# Fitting a minibinder to the end of DNMP kinase

The binder covered a patch near the C-terminus of DNMP kinase, where a helix lies beside a short strand, with greasy side chains in the middle and acidic loops at the edges. All structures and outcomes here are model predictions, with no experimental test behind them.

Target: MDLIAITGKRGHGKTTAARRLEAAGYRHINFADPLREIAKIAYGVTDLEMSDPVLKEQVLDRYPFKSPRDILQKIGTEMFRSYEQDTWIEAFKRAAGGYSHVVCSDCRFLNEAAAVRALKGRIIRVDDPRKVTKDAASQHASELEMDLIVPDWTITNDRGIEDLHNAIAMIVLDADQD

Starting 74-residue minibinder: MSLEARLRLWQKLGGALKMVKGPPEFKRRLFRKAIRLYRALKDPEDREEFRRFLLENFPEYAEEIEREIAEADQ

Computed backbone of the complex, before any changes:
Amino acid sequence: MDLIAITGKRGHGKTTAARRLEAAGYRHINFADPLREIAKIAYGVTDLEMSDPVLKEQVLDRYPFKSPRDILQKIGTEMFRSYEQDTWIEAFKRAAGGYSHVVCSDCRFLNEAAAVRALKGRIIRVDDPRKVTKDAASQHASELEMDLIVPDWTITNDRGIEDLHNAIAMIVLDADQD
Amino acid sequence: MSLEARLRLWQKLGGALKMVKGPPEFKRRLFRKAIRLYRALKDPEDREEFRRFLLENFPEYAEEIEREIAEADQ
């Protein structure tokens, strides 16, 4: 399996980088995919509400009267990892095991990074030096811990989308060994 | 990927070299791949264009580039 995990702070270019790898045939599988499905089933949260940067932070005007971000954090940490600490890592391994090329764009915890390395994966950090985020979401434990992950590659995303895509292409080209 | 497509891909990578930090020797490995492409080019205009690309993006290997050009043009 050729596994690439993209890490970095919210809004720094991870999704754009992942799209380039999807275009190259990588299957996009995130650690959070099953917890997003649980939020939909248990609380009726929509994909849009979980992905839109404004809606994700807004308290729902219906049951359970919490923000999608709060719901996802509670499911991920307080409900499942408190029961079994490796819940999302083992779910990721099962989902990824069906594909030869996988990209993950939500690697944020040291144990997730360790799982990527155990699978012989590469870790790419994407940083946009033009962005500084100080809100409560940027200070969540996952973003603070993320700075402790030692990447194999770092991209300084200080240009346009095509330049970020070309940076990803260079990393793929290097791994295309003789 | 065709030779023409490989050439276009490489020519787009110039700015990306300034954006990326990677494992030790990654730039040397990339340079070796770029030289293999140069050796495969037949069109003199493509060779000259890629020669300029090599010197601009791999200046630390300038002496090796000039040697490869001399060997390829024999």

The binder's first two helices lay against the kinase's M170 and L173, while the loop joining them met the target strand at W153. Each variant was compared with the parent sequence, meaning the best design up to that point. Mutations always refer to the binder.

## 1. L13S/M19E/L30H/K33H

L13S/M19E/L30H/K33H was predicted to be strongly unfavorable for binding. L13 and L30 had both rested on target M170, M19 on target I155, and K33 had hydrogen-bonded to the target backbone. Stripping three hydrophobic side chains probably cost too much, but no reliable pose emerged to show which mattered.

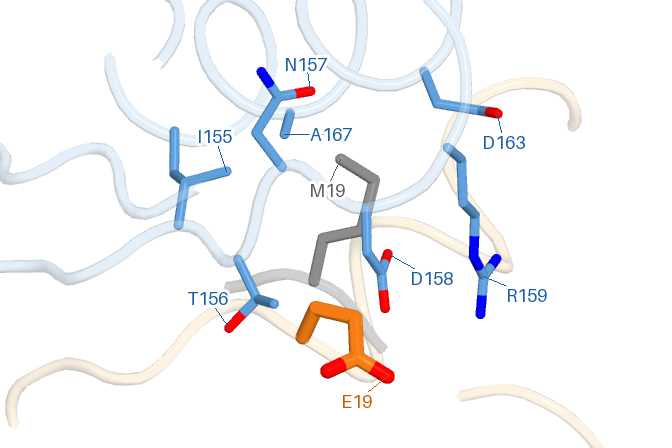
M19E near target I155 and R159, with the old side chain gray, the new one orange and the target blue. Only one of the repeated predictions is pictured each time, with dashes for its possible hydrogen bonds; the description keeps to bonds found in a majority of the models.

## 2. L13Y/K18V/M19V/K21F

Against the parent sequence, L13Y/K18V/M19V/K21F lost heavily on predicted affinity. M19 and K21 had paired their backbones with target T156 and T154. The model could not place this variant with confidence, so crowding by Y13 near target M170 is only one possible cause.

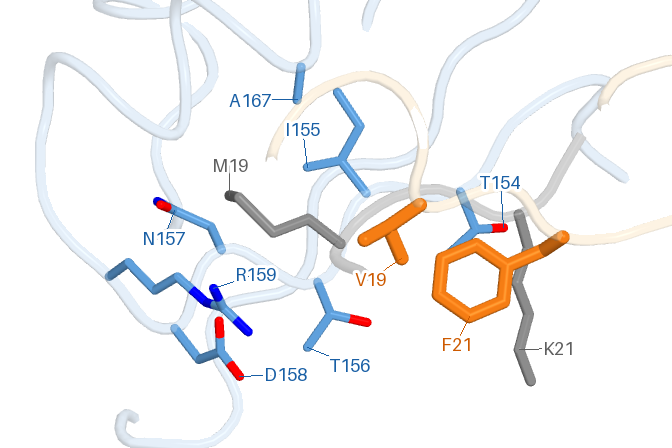
M19V and K21F laid onto the parent's pose beside target T154, I155 and T156.

## 3. L13N/Q74A

In silico, L13N/Q74A raised affinity for the kinase. N13, in the first helix, kept leucine's contacts with target N166 and M170 and added A169, while binder W10 gained M170. A compact amide may suit this partly polar spot. Position 74 stayed clear of the target, and both mutations entered the parent sequence.

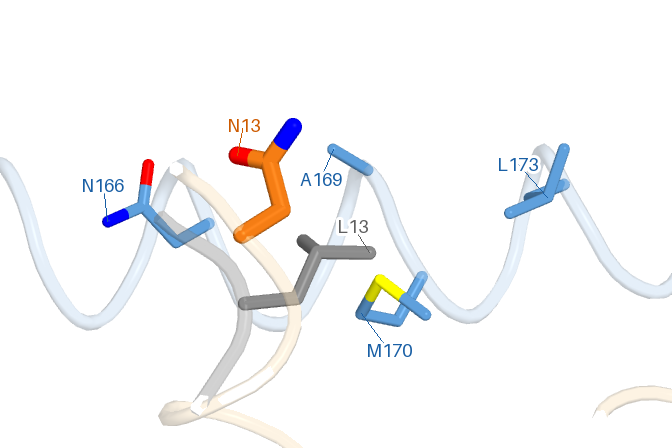
L13N among target N166, A169 and M170.

## 4. V20I/E48R

The binder bearing V20I/E48R was predicted to stick better than its parent. In the loop, I20 touched the same target residues as valine had: W153, A167 and I171. Its extra carbon may have filled that hydrophobic hollow more snugly. R48 made no lasting contact, though it could have helped by making the binder more positive opposite an acidic patch. Both were carried forward.

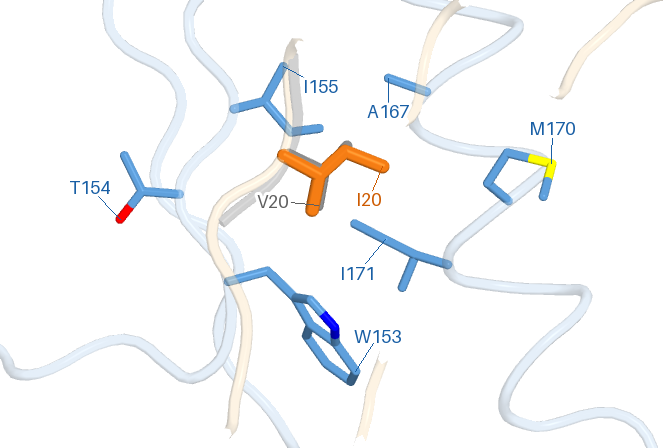
V20I between target W153, A167 and I171.

## 5. W10I/N13W

Introducing W10I/N13W brought a steep decline in computed binding. W10 had spanned target M170 and L173, whereas I10 reached neither, and W13 kept only M170 of asparagine's three partners. The big ring apparently could not do the same job one helical turn along.

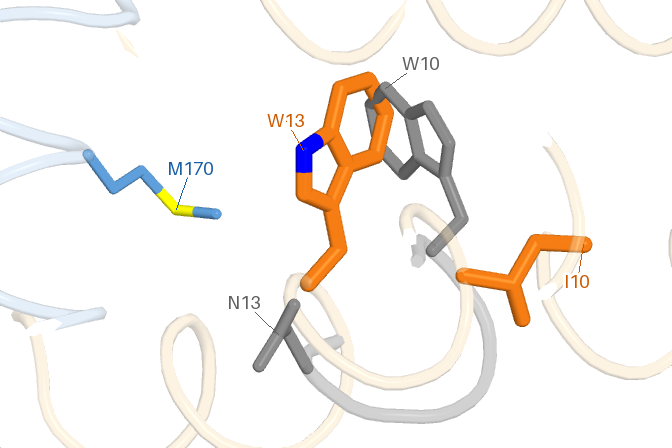
N13W and W10I by target M170, with the old binder laid onto the new pose.

## 6. K12E/I20L/L30F/R36W

For K12E/I20L/L30F/R36W, the prediction was very unfavorable, with no trustworthy pose. K12 and R36 had formed salt bridges with target E162 and D178, which neither replacement could make. Reshaping the packing residues I20 and L30 may have added to the damage.

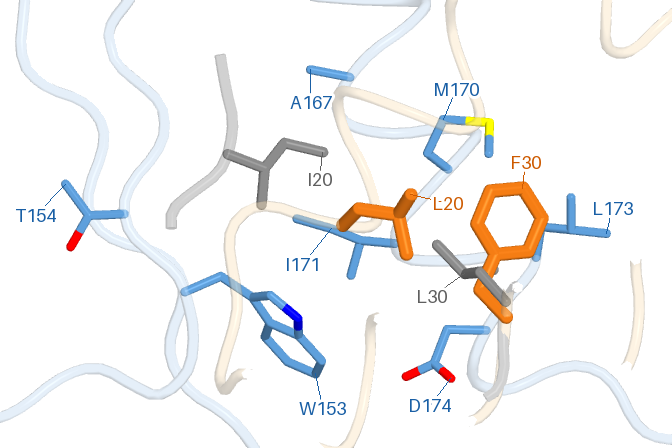
I20L and L30F on the parent's pose, near target W153, M170 and L173.

## 7. R29S/K33D

Next to the parent sequence, R29S/K33D fell far behind on modelled affinity. In the second helix, R29 had paired with target D174, and K33 had hydrogen-bonded to the backbone of target L173, D174 and D176. The variant docked differently, with both new residues meeting the kinase's R20. The acidic end of the target helix seemed to need positive partners.

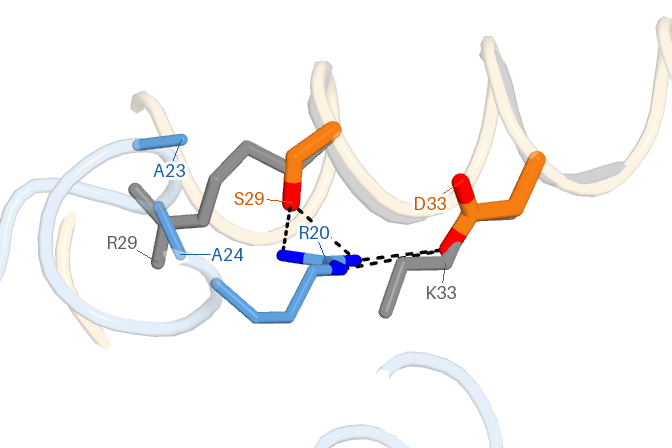
K33D and R29S near target R20, A23 and A24, with the old binder laid onto the new pose.

## 8. K12D/I20M/F26W/R36Y

By computation, K12D/I20M/F26W/R36Y lowered affinity. The salt bridges to target E162 and D178 disappeared. M20 traded target I171 for M170, and W26 held target W153 but lost I171 and D174. Larger or longer side chains did not appear to fill the hollow better.

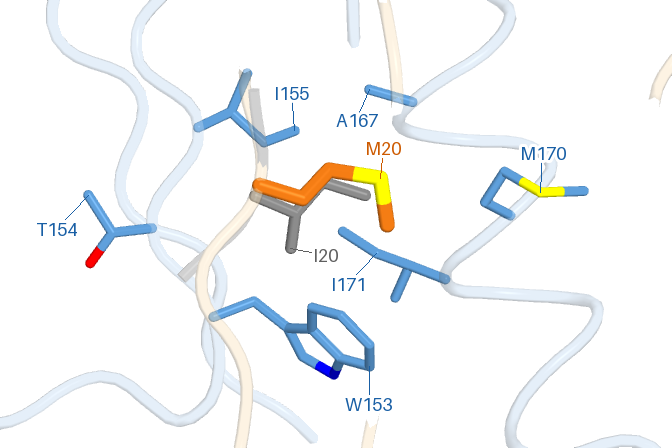
I20M beside target W153, A167, M170 and I171.

## 9. L9G/K21M

With L9G/K21M, the binder was expected to hold on far less well than its parent. M21 preserved the backbone bond to target T154, but G9 lost target L173, and neighboring W10 came off M170 and L173. Glycine offers no side chain and destabilizes helices, so it was the likelier culprit.

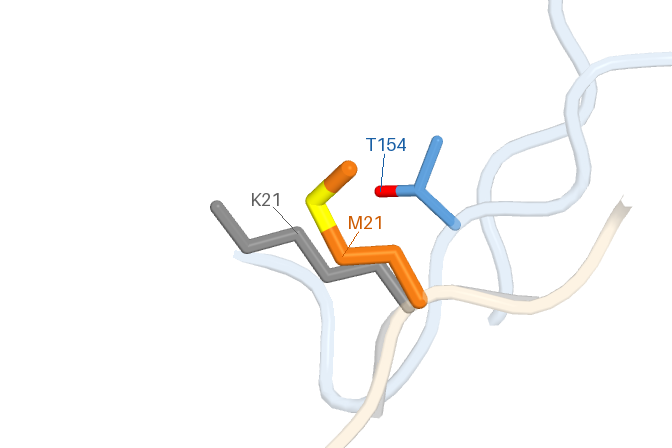
K21M next to target T154.

## 10. L9R/N13D/K18Y/F26Y

Making L9R/N13D/K18Y/F26Y produced a large drop in predicted binding, and the pose shifted. R9 left target L173, D13 only grazed target N166, and Y26 retained just target W153. Y18 escaped lysine's like-charge encounter with target R159 and hydrogen-bonded to D158, apparently too little compensation.

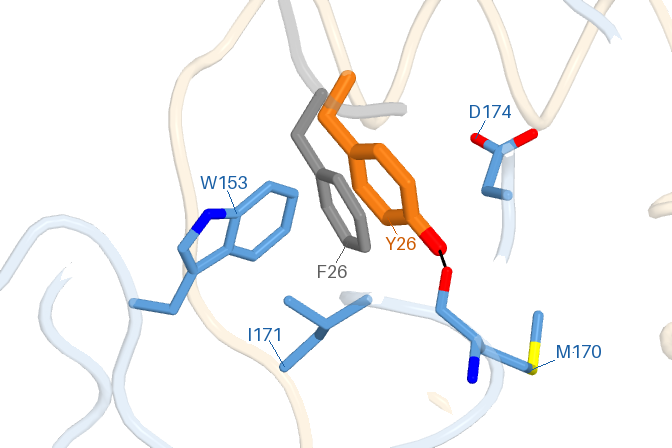
F26Y with target W153, M170, I171 and D174.

## 11. L9I/R29L

L9I/R29L came out unfavorable in the binding prediction. L29 could not replace the salt bridge to target D174. I9 lost target L173, and binder W10 again lost its packing, suggesting that leucine's shape mattered as well as its greasiness.

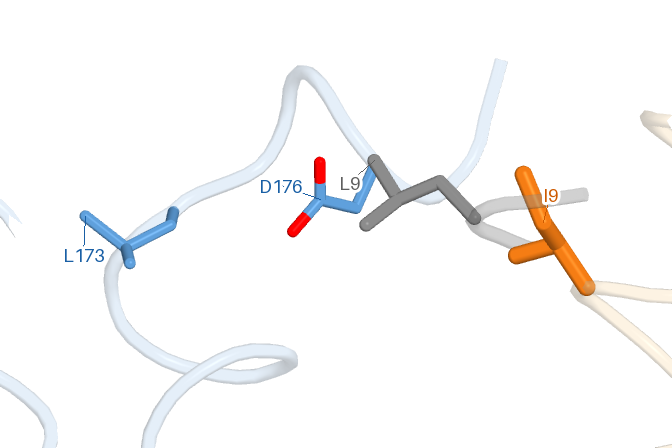
L9I near target L173 and D176.

## 12. L9R/K33G

Compared with the parent sequence, L9R/K33G lost on computed affinity. R9 lay against target Q177 instead of L173, and W10 lifted away once more. G33 had no amine to offer the backbone at the end of the target helix, so both mutations plausibly contributed.

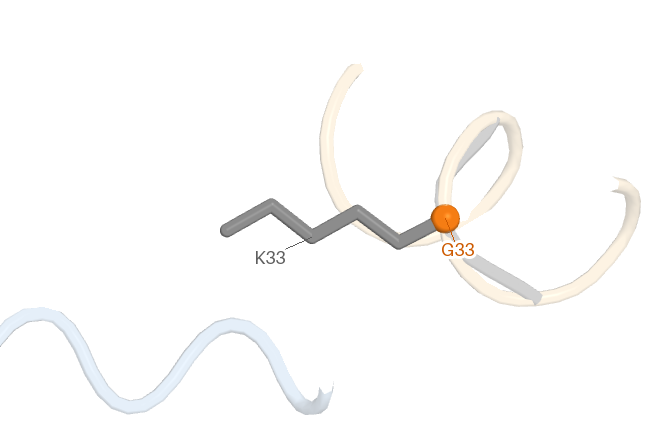
K33G, with the old binder laid onto the new pose and no target residue close enough to draw.

## 13. A16S/K21R

In the model, A16S/K21R weakened affinity. R21 kept the backbone bond to target T154. A16 had nestled against target N166 and A167, but S16 merely brushed target R159, and other contacts along the first helix slipped. A hydroxyl may fit poorly where the helices approach so closely.

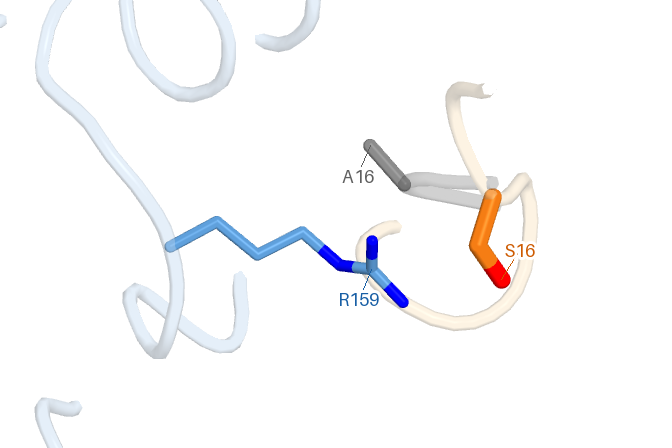
A16S near target R159, with the old binder laid onto the new pose.

## 14. A16L/G22H/P23S/F26V

The binder carrying A16L/G22H/P23S/F26V was predicted to grip less well than its parent. L16 touched more of the target, adding D163 and M170, but the pose shifted, perhaps to make room for it. H22 and S23 lost touch with target W153, and V26 no longer reached target I171 or D174.

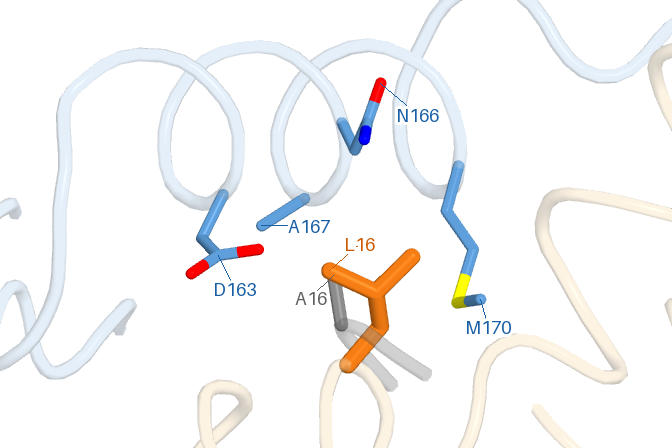
A16L against target D163, N166, A167 and M170.

## 15. K12F/M19E/I20H/K21P

Adding K12F/M19E/I20H/K21P led to a sharp fall in modelled binding. Both backbone bonds to the target strand vanished as the pose shifted; proline has no amide hydrogen to donate, which may have contributed. F12 lost the salt bridge to target E162, E19 landed near that same acid, and H20 left the hydrophobic hollow.

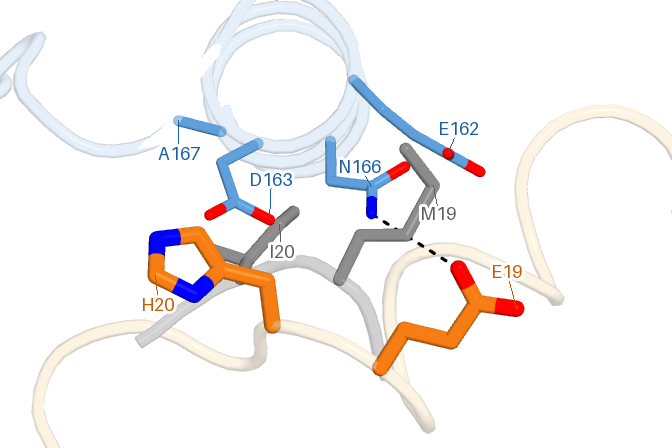
M19E and I20H near target E162, N166 and A167, with the old binder laid onto the new pose.

## 16. L7R/Q11L/M19D/I69V

L7R/Q11L/M19D/I69V was favorable for predicted binding. D19 gave up methionine's packing on target I155, R159 and D163, but kept the backbone bond to T156 and gained a salt bridge with R159, despite sitting near the acidic D158. That bridge may explain the gain, although the other three mutations, none in steady contact with the target, could have acted indirectly. The earlier M19E variants carried other disruptive changes, so they did not rule out an acid here. All four mutations joined the parent sequence.

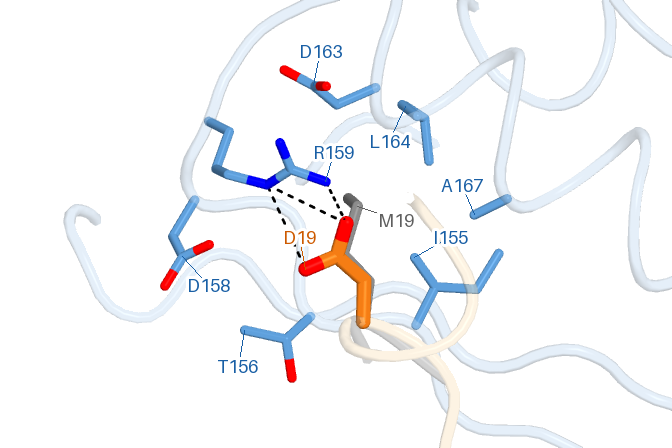
M19D beside target T156, D158 and R159.

## 17. L17F/F26I

Set against the new parent sequence, L17F/F26I lost badly on predicted affinity and yielded no dependable pose. L17 had covered target M170, and F26 had lain across target W153, I171 and D174. Both replacements were still hydrophobic, which suggests that shape was the problem.

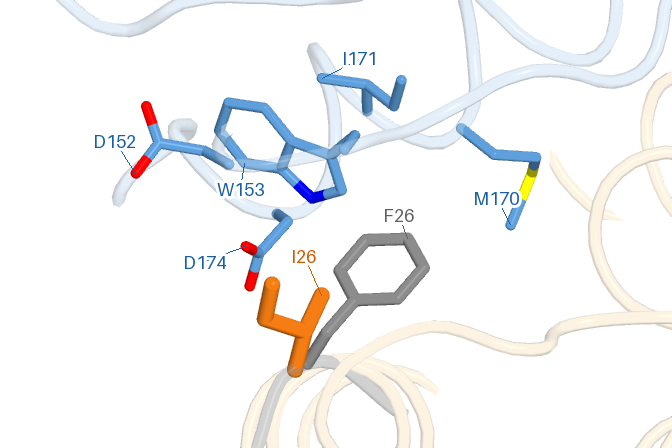
F26I laid onto the parent's pose near target W153, I171 and D174.

## What the kinase wants from a binder

The best design was variant 16, with a confidently modelled interface and far better predicted binding than the start.

Final sequence: MSLEARRRLWLKNGGALKDIKGPPEFKRRLFRKAIRLYRALKDPEDRREFRRFLLENFPEYAEEIEREVAEADA

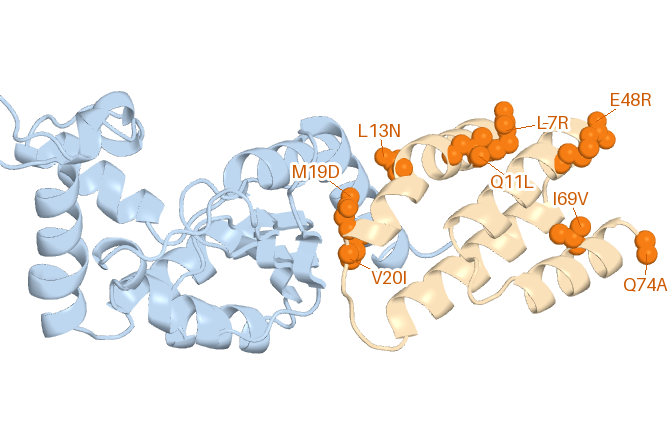
The final complex, with the target pale blue, the binder pale orange and side chains changed from the start as orange spheres.

The predictions favor a closely fitted hydrophobic center: binder L9, W10, L17 and L30 over target M170 and L173, and I20, P23 and F26 around target W153. Along the target helix they favor a compact, neutral N13 and a tiny A16. Binder positions 19 and 21 should keep their backbone bonds to target T156 and T154, with aspartate at 19 able to pair with target R159. At the acidic end of the target helix, the models prefer positive side chains, especially R29 for target D174 and K33 for the nearby backbone.

The changes to avoid, by these predictions, are removing those positive charges, replacing K12, putting bulky rings at 13 or proline at 21, and reshaping L9, A16 or F26. Since every variant combined mutations, each single-residue preference remains an inference.